A nanobody against a Prevotellaceae helix-turn-helix transcriptional regulator

The target is a helix-turn-helix transcriptional regulator from Prevotellaceae, or possibly one domain of it: MSDEDWKELADTVEKTIPNFIPRLKNKLNDKDYQICLLIRLGFTTSLIARLLGLSDAAISKSRKTMLKKLCGKIGKPKDFDKYVLQIQ

The starting nanobody, numbered sequentially along its chain, is: QVQLVESGGGLVQAGGSLRLSCGASGTIFSDYILGWYRQASGKQRELVASILPNGGIAYADSVKGRFTISRDNAKNTVYLQMNSLKPEDTAVYYCKALTFEGSELYRYWGQGTQVTVSS

Modelled complex:
């Protein structure tokens, strides 16, 4: 995906979900933020991995790491997805 | 290949209402980011409303409280209900869909439908 594609996708999600920037973008590097955008849209881990050029294992590790970093919890990657999907 | 077709535009008096529809062929809308944009003569195309696959909705400030976006995934259709129309709402209205095919993001635009609001 091009930088313009990422910008358009990000602009759409950020305008739709007011808390997305303060909870996530301000606290994450660009790669991890892109993972969160795609989780919020409901994409599968496999599609996210392919779009970012990462392994499924790398995506799962990032989700667990972000769960601990942002929520203070040790848990499964799906627990992070649940957190992201509830941001409004 | 997705084709988007808008309908429901026309001439209406200020204070009136119109409902725009945008149908898609050859696909299921459920995973698409959908939106309505408008372009008034001599102006840039602007976002009017968007709806995410999981139901998140945004409106331009100029239309909040007057316009409602909705989707019917069973009919592959997105709607824009426009109430309390003003002359400044006069524009060509475009349906837009964002989707992924493989690892690439695709954009589809309708051809547009004219909305004219007379005073």
């Amino acid at each position: 995906m091009s930088d313009e594609d990422w910008k358009e996708l990000a602009d759409t999600v950020e305008k739709t979900i007011p808390n997305f920037i303060p909870r996530l973008k301000n606290k994450l590097n660009d790669k991890d933020y892109q993972i969160c955008l795609l989780i919020r849209l409901g994409f599968t881990t496999s599609l996210i991995a392919r779009l970012l050029g990462l392994s499924d294992a790398a995506i799962s590790k990032s989700r667990k790491t972000m769960l601990k970093k942002l929520c203070g919890k040790i848990g499964k990657p799906k627990d992070f997805d649940k957190y992201v999907l509830q941001i409004q | 290949q997705v084709q988007l077709v808008e309908s429901g535009g026309g001439l209406v008096q200020a204070g009136g209402s119109l409902r725009l529809s945008c149908g898609a062929s050859g696909t299921i809308f459920s995973d698409y980011i959908l939106g309505w944009y408008r372009q008034a003569s001599g102006k840039q195309r602007e976002l009017v409303a968007s709806i995410l696959p999981n139901g998140g909705i945004a409106y331009a400030d100029s239309v909040k409280g007057r316009f409602t976006i909705s989707r019917d995934n069973a009919k592959n259709t997105v709607y824009l209900q426009m109430n309390s129309l003003k002359p400044e709402d006069t524009a060509v209205y475009y349906c837009k869909a964002l989707t992924f095919e493989g690892s690439e993001l695709y954009r589809y635009w309708g051809q547009g439908t004219q909305v004219t609001v007379s005073s």

All structures and effects described here come from computational predictions of the interface, not from measurements.

The first design changes the binder's arginine 107 to threonine in CDR3, and predicted binding is diminished. Arg107 forms salt bridges with the target's Asp5 and Glu8, which a short, neutral side chain cannot replace. The new complex cannot be modelled reliably, and arginine stays.

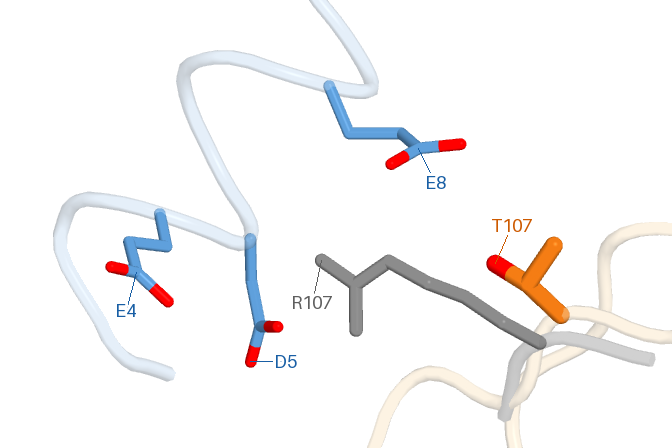
Arginine 107 (old side chain, gray) to threonine (new, orange), with target residues Glu4, Asp5 and Glu8 in blue. Here and below, any dashes link polar atoms that lie close in one sampled model; the discussion ignores those that don't recur across predictions.

Swapping leucine 98 to histidine, also in CDR3, leaves a weaker predicted binder. Leu98 rests against the target's Glu8. A polar ring may fit this space poorly, but the new binding arrangement is too uncertain to tell. Leucine is retained.

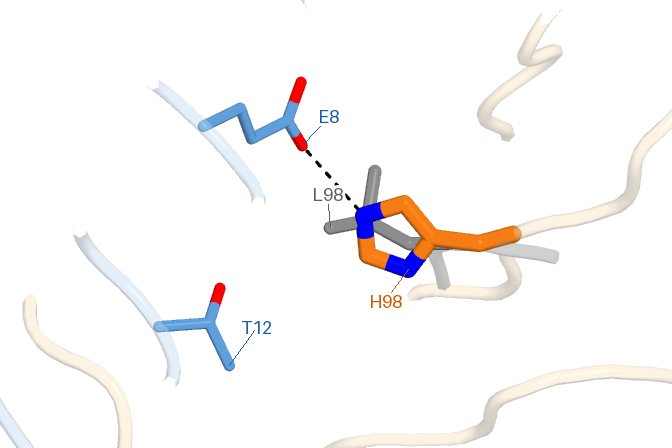
Leucine 98 to histidine, with the target's Glu8 and Thr12.

If leucine 52 is changed to isoleucine in CDR2, the prediction is an improvement, and this becomes the best design so far. Both residues contact the target's Thr16, Ile17 and Leu41, while the binder's Glu104 now lies near the like-charged Asp5 of the target. These contacts do not explain the gain.

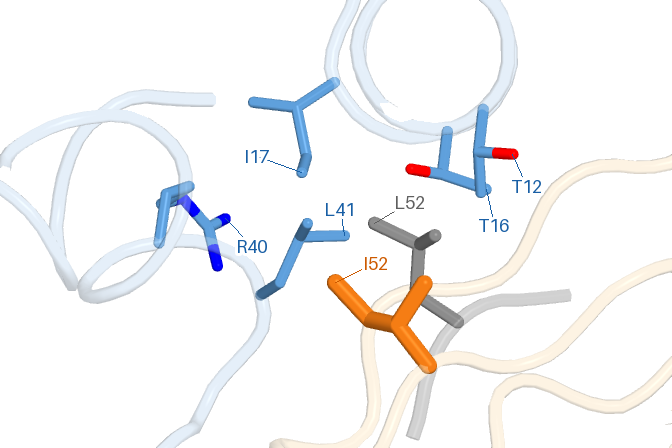
Leucine 52 to isoleucine, with the target's Thr16, Ile17 and Leu41.

The next design pairs isoleucine 52 to threonine with serine 103 to methionine in CDR3, and modelled binding falls. Thr52 keeps the target's Leu41 but loses Thr16 and Ile17. Met103 lies against the target's Arg50 and Leu51, whereas serine only grazed Met1 and Leu51. Lost hydrophobic contact at 52 may be responsible, but the swaps are not separated, and neither is kept.

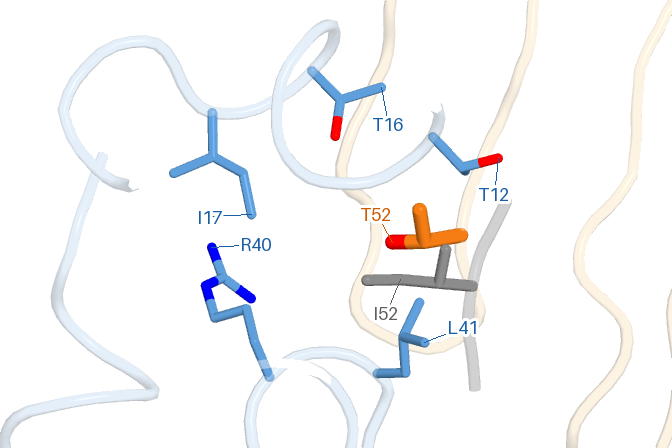
Isoleucine 52 to threonine, with the target's Thr16, Ile17 and Leu41.

Swapping leucine 105 to threonine in CDR3 is expected to give a weaker binder. Leucine touches the target's Asp5 and Leu9, but threonine reaches only Asp5. The binder's Ile33 and Phe100 also lose the target's Leu41 and Leu51, respectively. The longer hydrophobic side chain apparently helps seat the loop, and it stays.

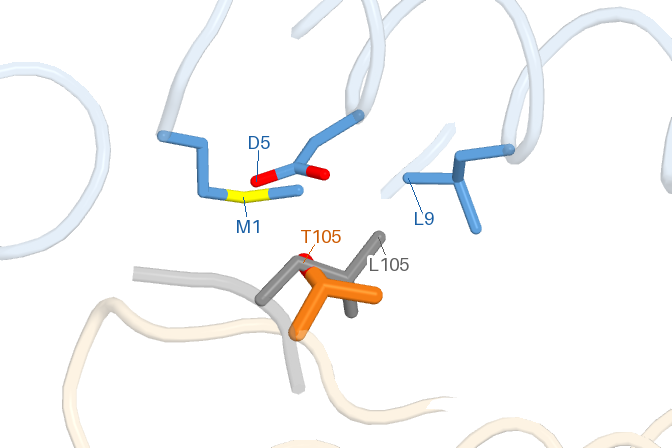
Leucine 105 to threonine, with the target's Met1, Asp5 and Leu9.

With phenylalanine 100 changed to serine in CDR3, the predicted result is impairment. The ring covers a hydrophobic patch formed by the target's Met1, Leu9, Phe43 and Leu51. Serine retains only Phe43 and is probably too small and polar for this surface, so the swap is dropped.

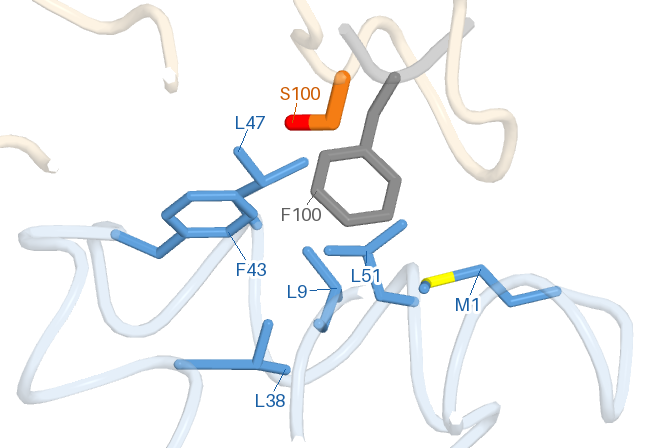
Phenylalanine 100 to serine, with the target's Met1, Leu9, Phe43 and Leu51.

Another design changes proline 53 to isoleucine in CDR2, and predicted binding is greatly enhanced. Proline contacts the target's Leu41 and Phe43. Isoleucine lies against Gly42 and Phe43 and makes a backbone hydrogen bond with Leu41, plausibly because it has the amide hydrogen that proline lacks. The binder's Ile33, framework Leu47 and Phe100 also gain contacts with the target's Phe43, Lys15 and Leu38, respectively. This is now the best design so far.

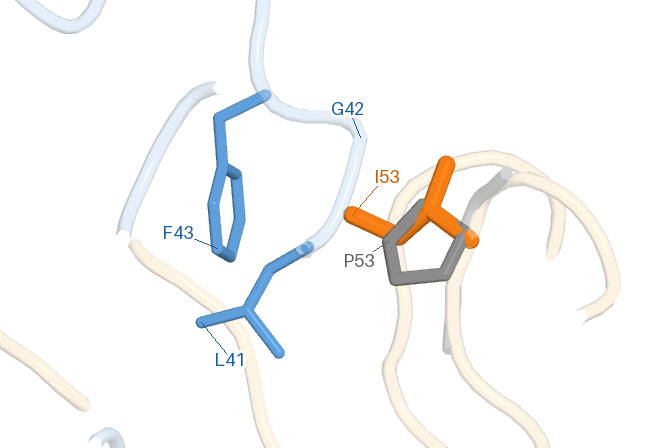
Proline 53 to isoleucine, with the target's Leu41, Gly42 and Phe43.

Swapping alanine 58 to isoleucine in CDR2 leaves a much weaker binder in the model. Alanine sits against the target's Lys15 and Thr16, while isoleucine keeps only Thr16. The binder's Leu47 loses Lys15, Ile52 loses Thr16, and Asn54 loses its hydrogen bond to the target's Arg40. The added bulk seems to push the surfaces apart, so alanine stays.

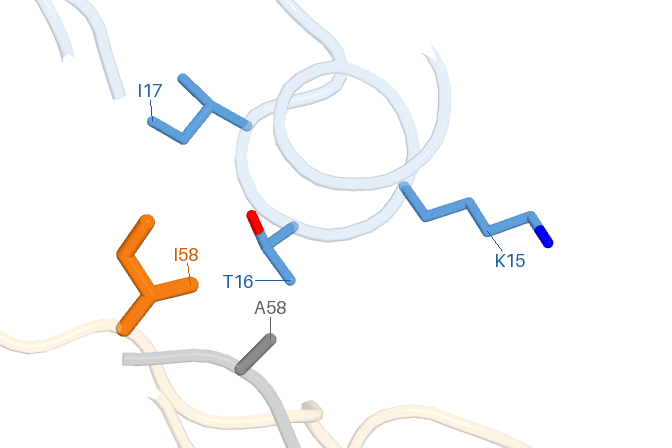
Alanine 58 to isoleucine, with the target's Lys15, Thr16 and Ile17.

If arginine 107 is changed to proline, binding is predicted to suffer badly, and the swap is discarded. As with threonine, no dependable complex emerges. Both replacements remove the charge that pairs with the target's Asp5 and Glu8, and proline may also distort the backbone.

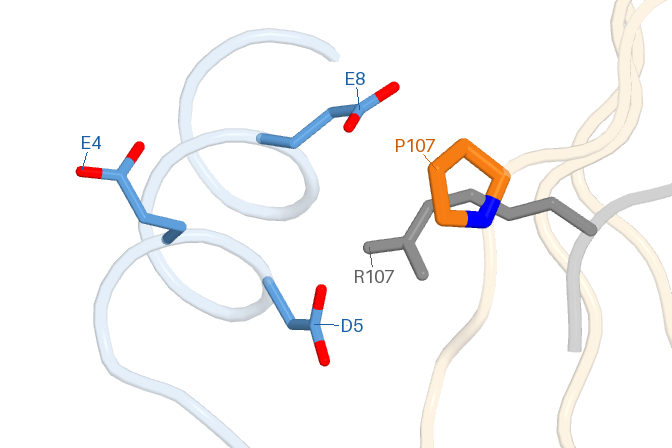
Arginine 107 to proline, with the target's Glu4, Asp5 and Glu8.

Changing asparagine 54 to glycine in CDR2 diminishes computed binding, so this swap is set aside. Asparagine hydrogen-bonds to the backbone of the target's Arg40 and touches Gly42. Glycine instead makes a backbone hydrogen bond with Leu41. Having no side chain may leave the loop too flexible.

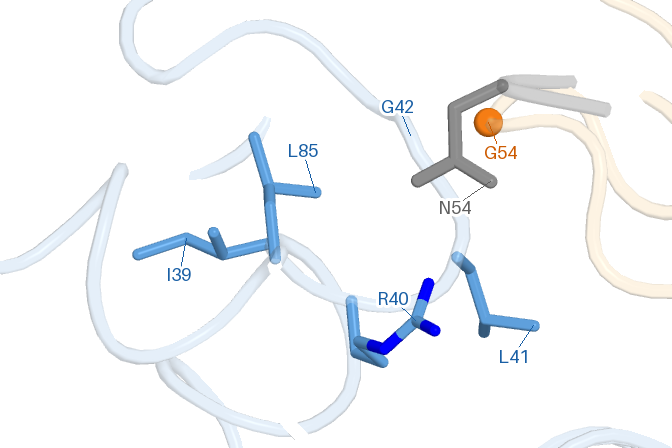
Asparagine 54 to glycine, with the target's Arg40, Leu41 and Gly42.

Swapping isoleucine 57 to tryptophan in CDR2 makes a far weaker predicted binder and is not carried forward. Either residue only brushes the target's Thr16, although the binder's Leu47 now loses the target's Lys15. The direct contacts do not account for so large an effect.

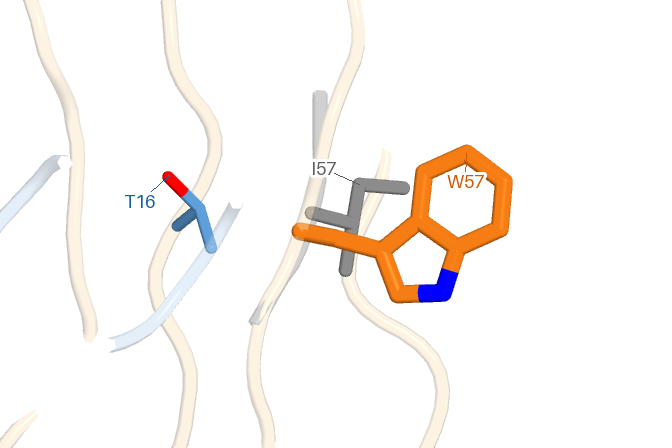
Isoleucine 57 to tryptophan, with the target's Thr16.

When serine 103 is changed to aspartate, the prediction is essentially no change. Both side chains only skim the target's Met1 and Leu51, so the added charge probably has little to interact with. Serine remains.

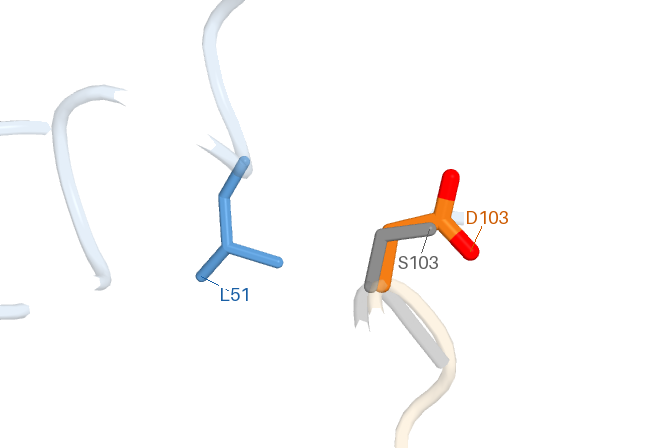
Serine 103 to aspartate, with the target's Leu51.

The next design changes isoleucine 57 to proline, and modelled binding is sharply diminished. The faint contact with the target's Thr16 disappears. The binder's Ile52 also loses Thr16, and Ile53 loses both its hydrogen bond with Leu41 and its contact with Gly42. Together with the tryptophan result, this suggests that Ile57 supports the shape of CDR2, and it is retained.

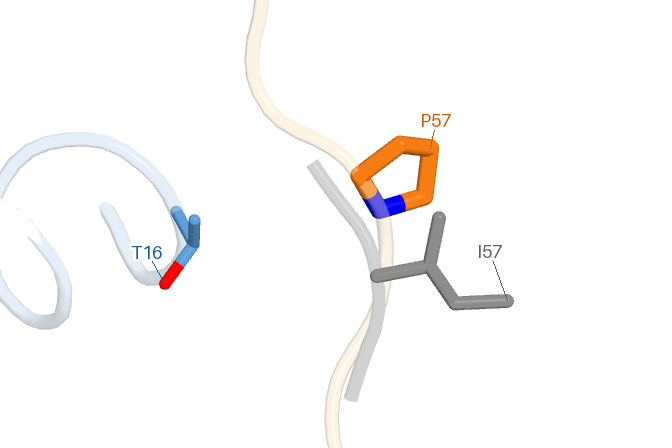
Isoleucine 57 to proline, with the target's Thr16.

Swapping phenylalanine 100 to isoleucine gives a stronger predicted binder, which becomes the best design so far. Isoleucine keeps the target's Phe43, Leu47 and Leu51 but gives up Met1, Leu9 and Leu38. Meanwhile, the binder's Gly102 gains a backbone hydrogen bond with Leu51, and its Asp31 meets the target's Leu47. A compact side chain that is still hydrophobic may let the loops settle closer, even though the binder's Glu104 again approaches the target's Asp5.

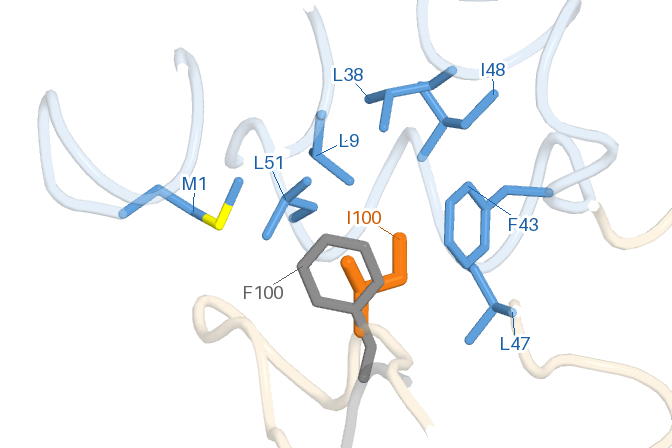
Phenylalanine 100 to isoleucine, with the target's Met1, Leu9, Leu38, Phe43, Leu47 and Leu51.

If glutamate 104 is changed to lysine in CDR3, binding is expected to stay about the same. The swap removes the like-charge pairing with the target's Asp5, but lysine forms no salt bridge and only grazes Met1 and Leu51. The repulsion apparently costs little, and glutamate stays.

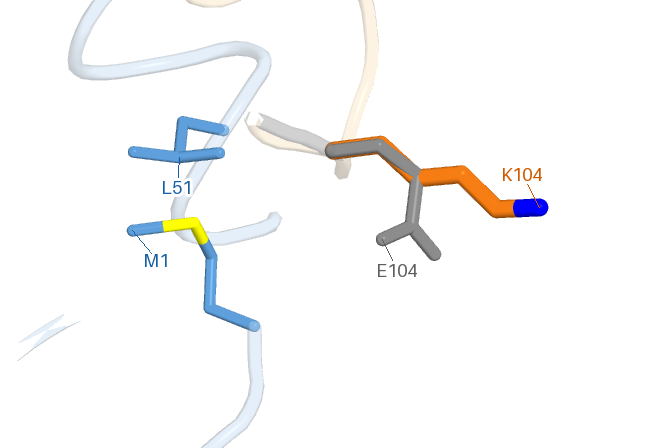
Glutamate 104 to lysine, with the target's Met1 and Leu51.

Changing threonine 99 to tyrosine and isoleucine 100 to tryptophan, both in CDR3, greatly diminishes predicted binding. Thr99 lightly touches the target's Phe43, and Ile100 fits against Phe43, Leu47 and Leu51. The large rings may crowd this patch, but the new complex is too uncertain to interpret and neither swap can be blamed alone. Both are dropped.

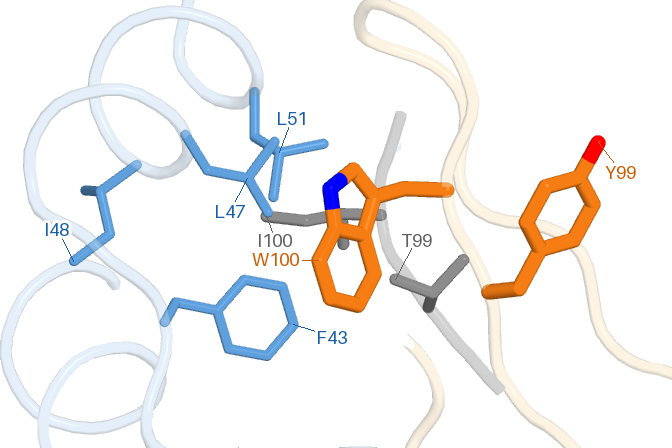
Threonine 99 to tyrosine and isoleucine 100 to tryptophan, with the target's Phe43, Leu47, Ile48 and Leu51.

Swapping asparagine 54 to alanine and leucine 98 to methionine yields a stronger binder in the model, and the new best design so far. Ala54 trades contacts with the target's Arg40 and Gly42 for a backbone hydrogen bond with Leu41, while Met98 keeps the contact with Glu8. Glycine made the same bond and fared worse, so the bond alone does not explain the gain. Alanine may be stiffer, or methionine may fit better, but neither is tested alone.

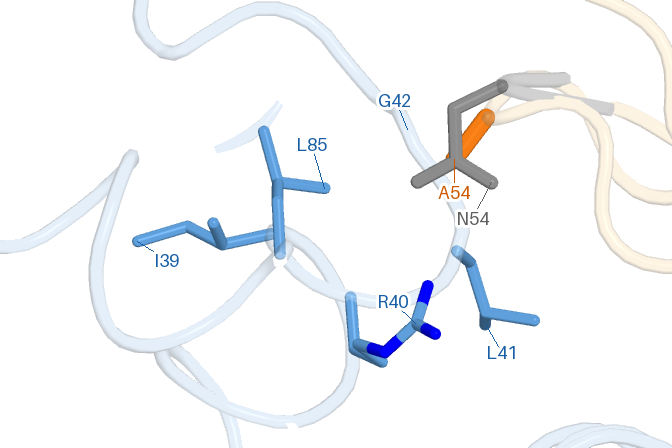
Asparagine 54 to alanine, with the target's Arg40, Leu41 and Gly42.

If isoleucine 33 is changed to tyrosine in CDR1, the predicted result is severe impairment, and isoleucine stays. It lies against the target's Leu41 and Phe43, whereas tyrosine meets Thr12 instead. The binder's Ser50 and Ile52 gain contacts along the target's Val13 to Ile17 stretch, but Ile53 loses its hydrogen bond with Leu41. The ring appears to shift the binder away from the Leu41 to Phe43 segment.

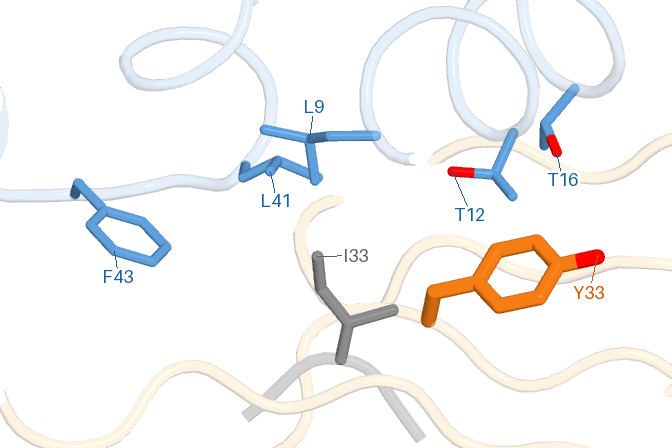
Isoleucine 33 to tyrosine, with the target's Thr12, Leu41 and Phe43.

The best design overall carries Ile52, Ile53, Ala54, Met98 and Ile100. It is predicted to bind far better than the starting nanobody, with a confidently modelled interface. Its sequence is: QVQLVESGGGLVQAGGSLRLSCGASGTIFSDYILGWYRQASGKQRELVASIIIAGGIAYADSVKGRFTISRDNAKNTVYLQMNSLKPEDTAVYYCKAMTIEGSELYRYWGQGTQVTVSS

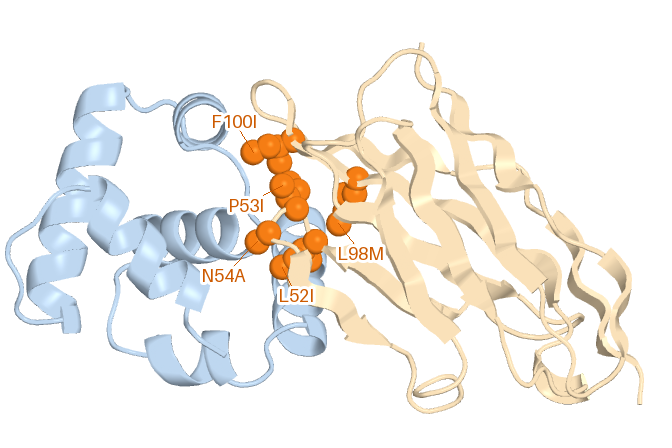
The final complex, with the target in pale blue, the binder in pale orange and the changed side chains as orange spheres.

Against this target, the predictions favor medium-sized hydrophobic side chains at binder positions 33, 52, 53 and 100, covering the target's Leu41, Phe43, Leu47 and Leu51. They also favor backbone hydrogen bonds from CDR2 to the target's Leu41 and from the binder's Gly102 to Leu51. The target's acidic Asp5 and Glu8 are best met by the binder's Arg107 and Lys96, with leucine at 105 and methionine or leucine at 98 alongside. Binder position 58 favors a small residue, and 57 its original isoleucine, while 103 and 104 tolerate the charge changes tried.

The predictions argue against removing the charge at 107, adding bulk at 33, 57 or 58, and placing large rings at 99 and 100 together. They also disfavor proline at 53 or 57, glycine at 54, and polar replacements at 98, 100 or 105.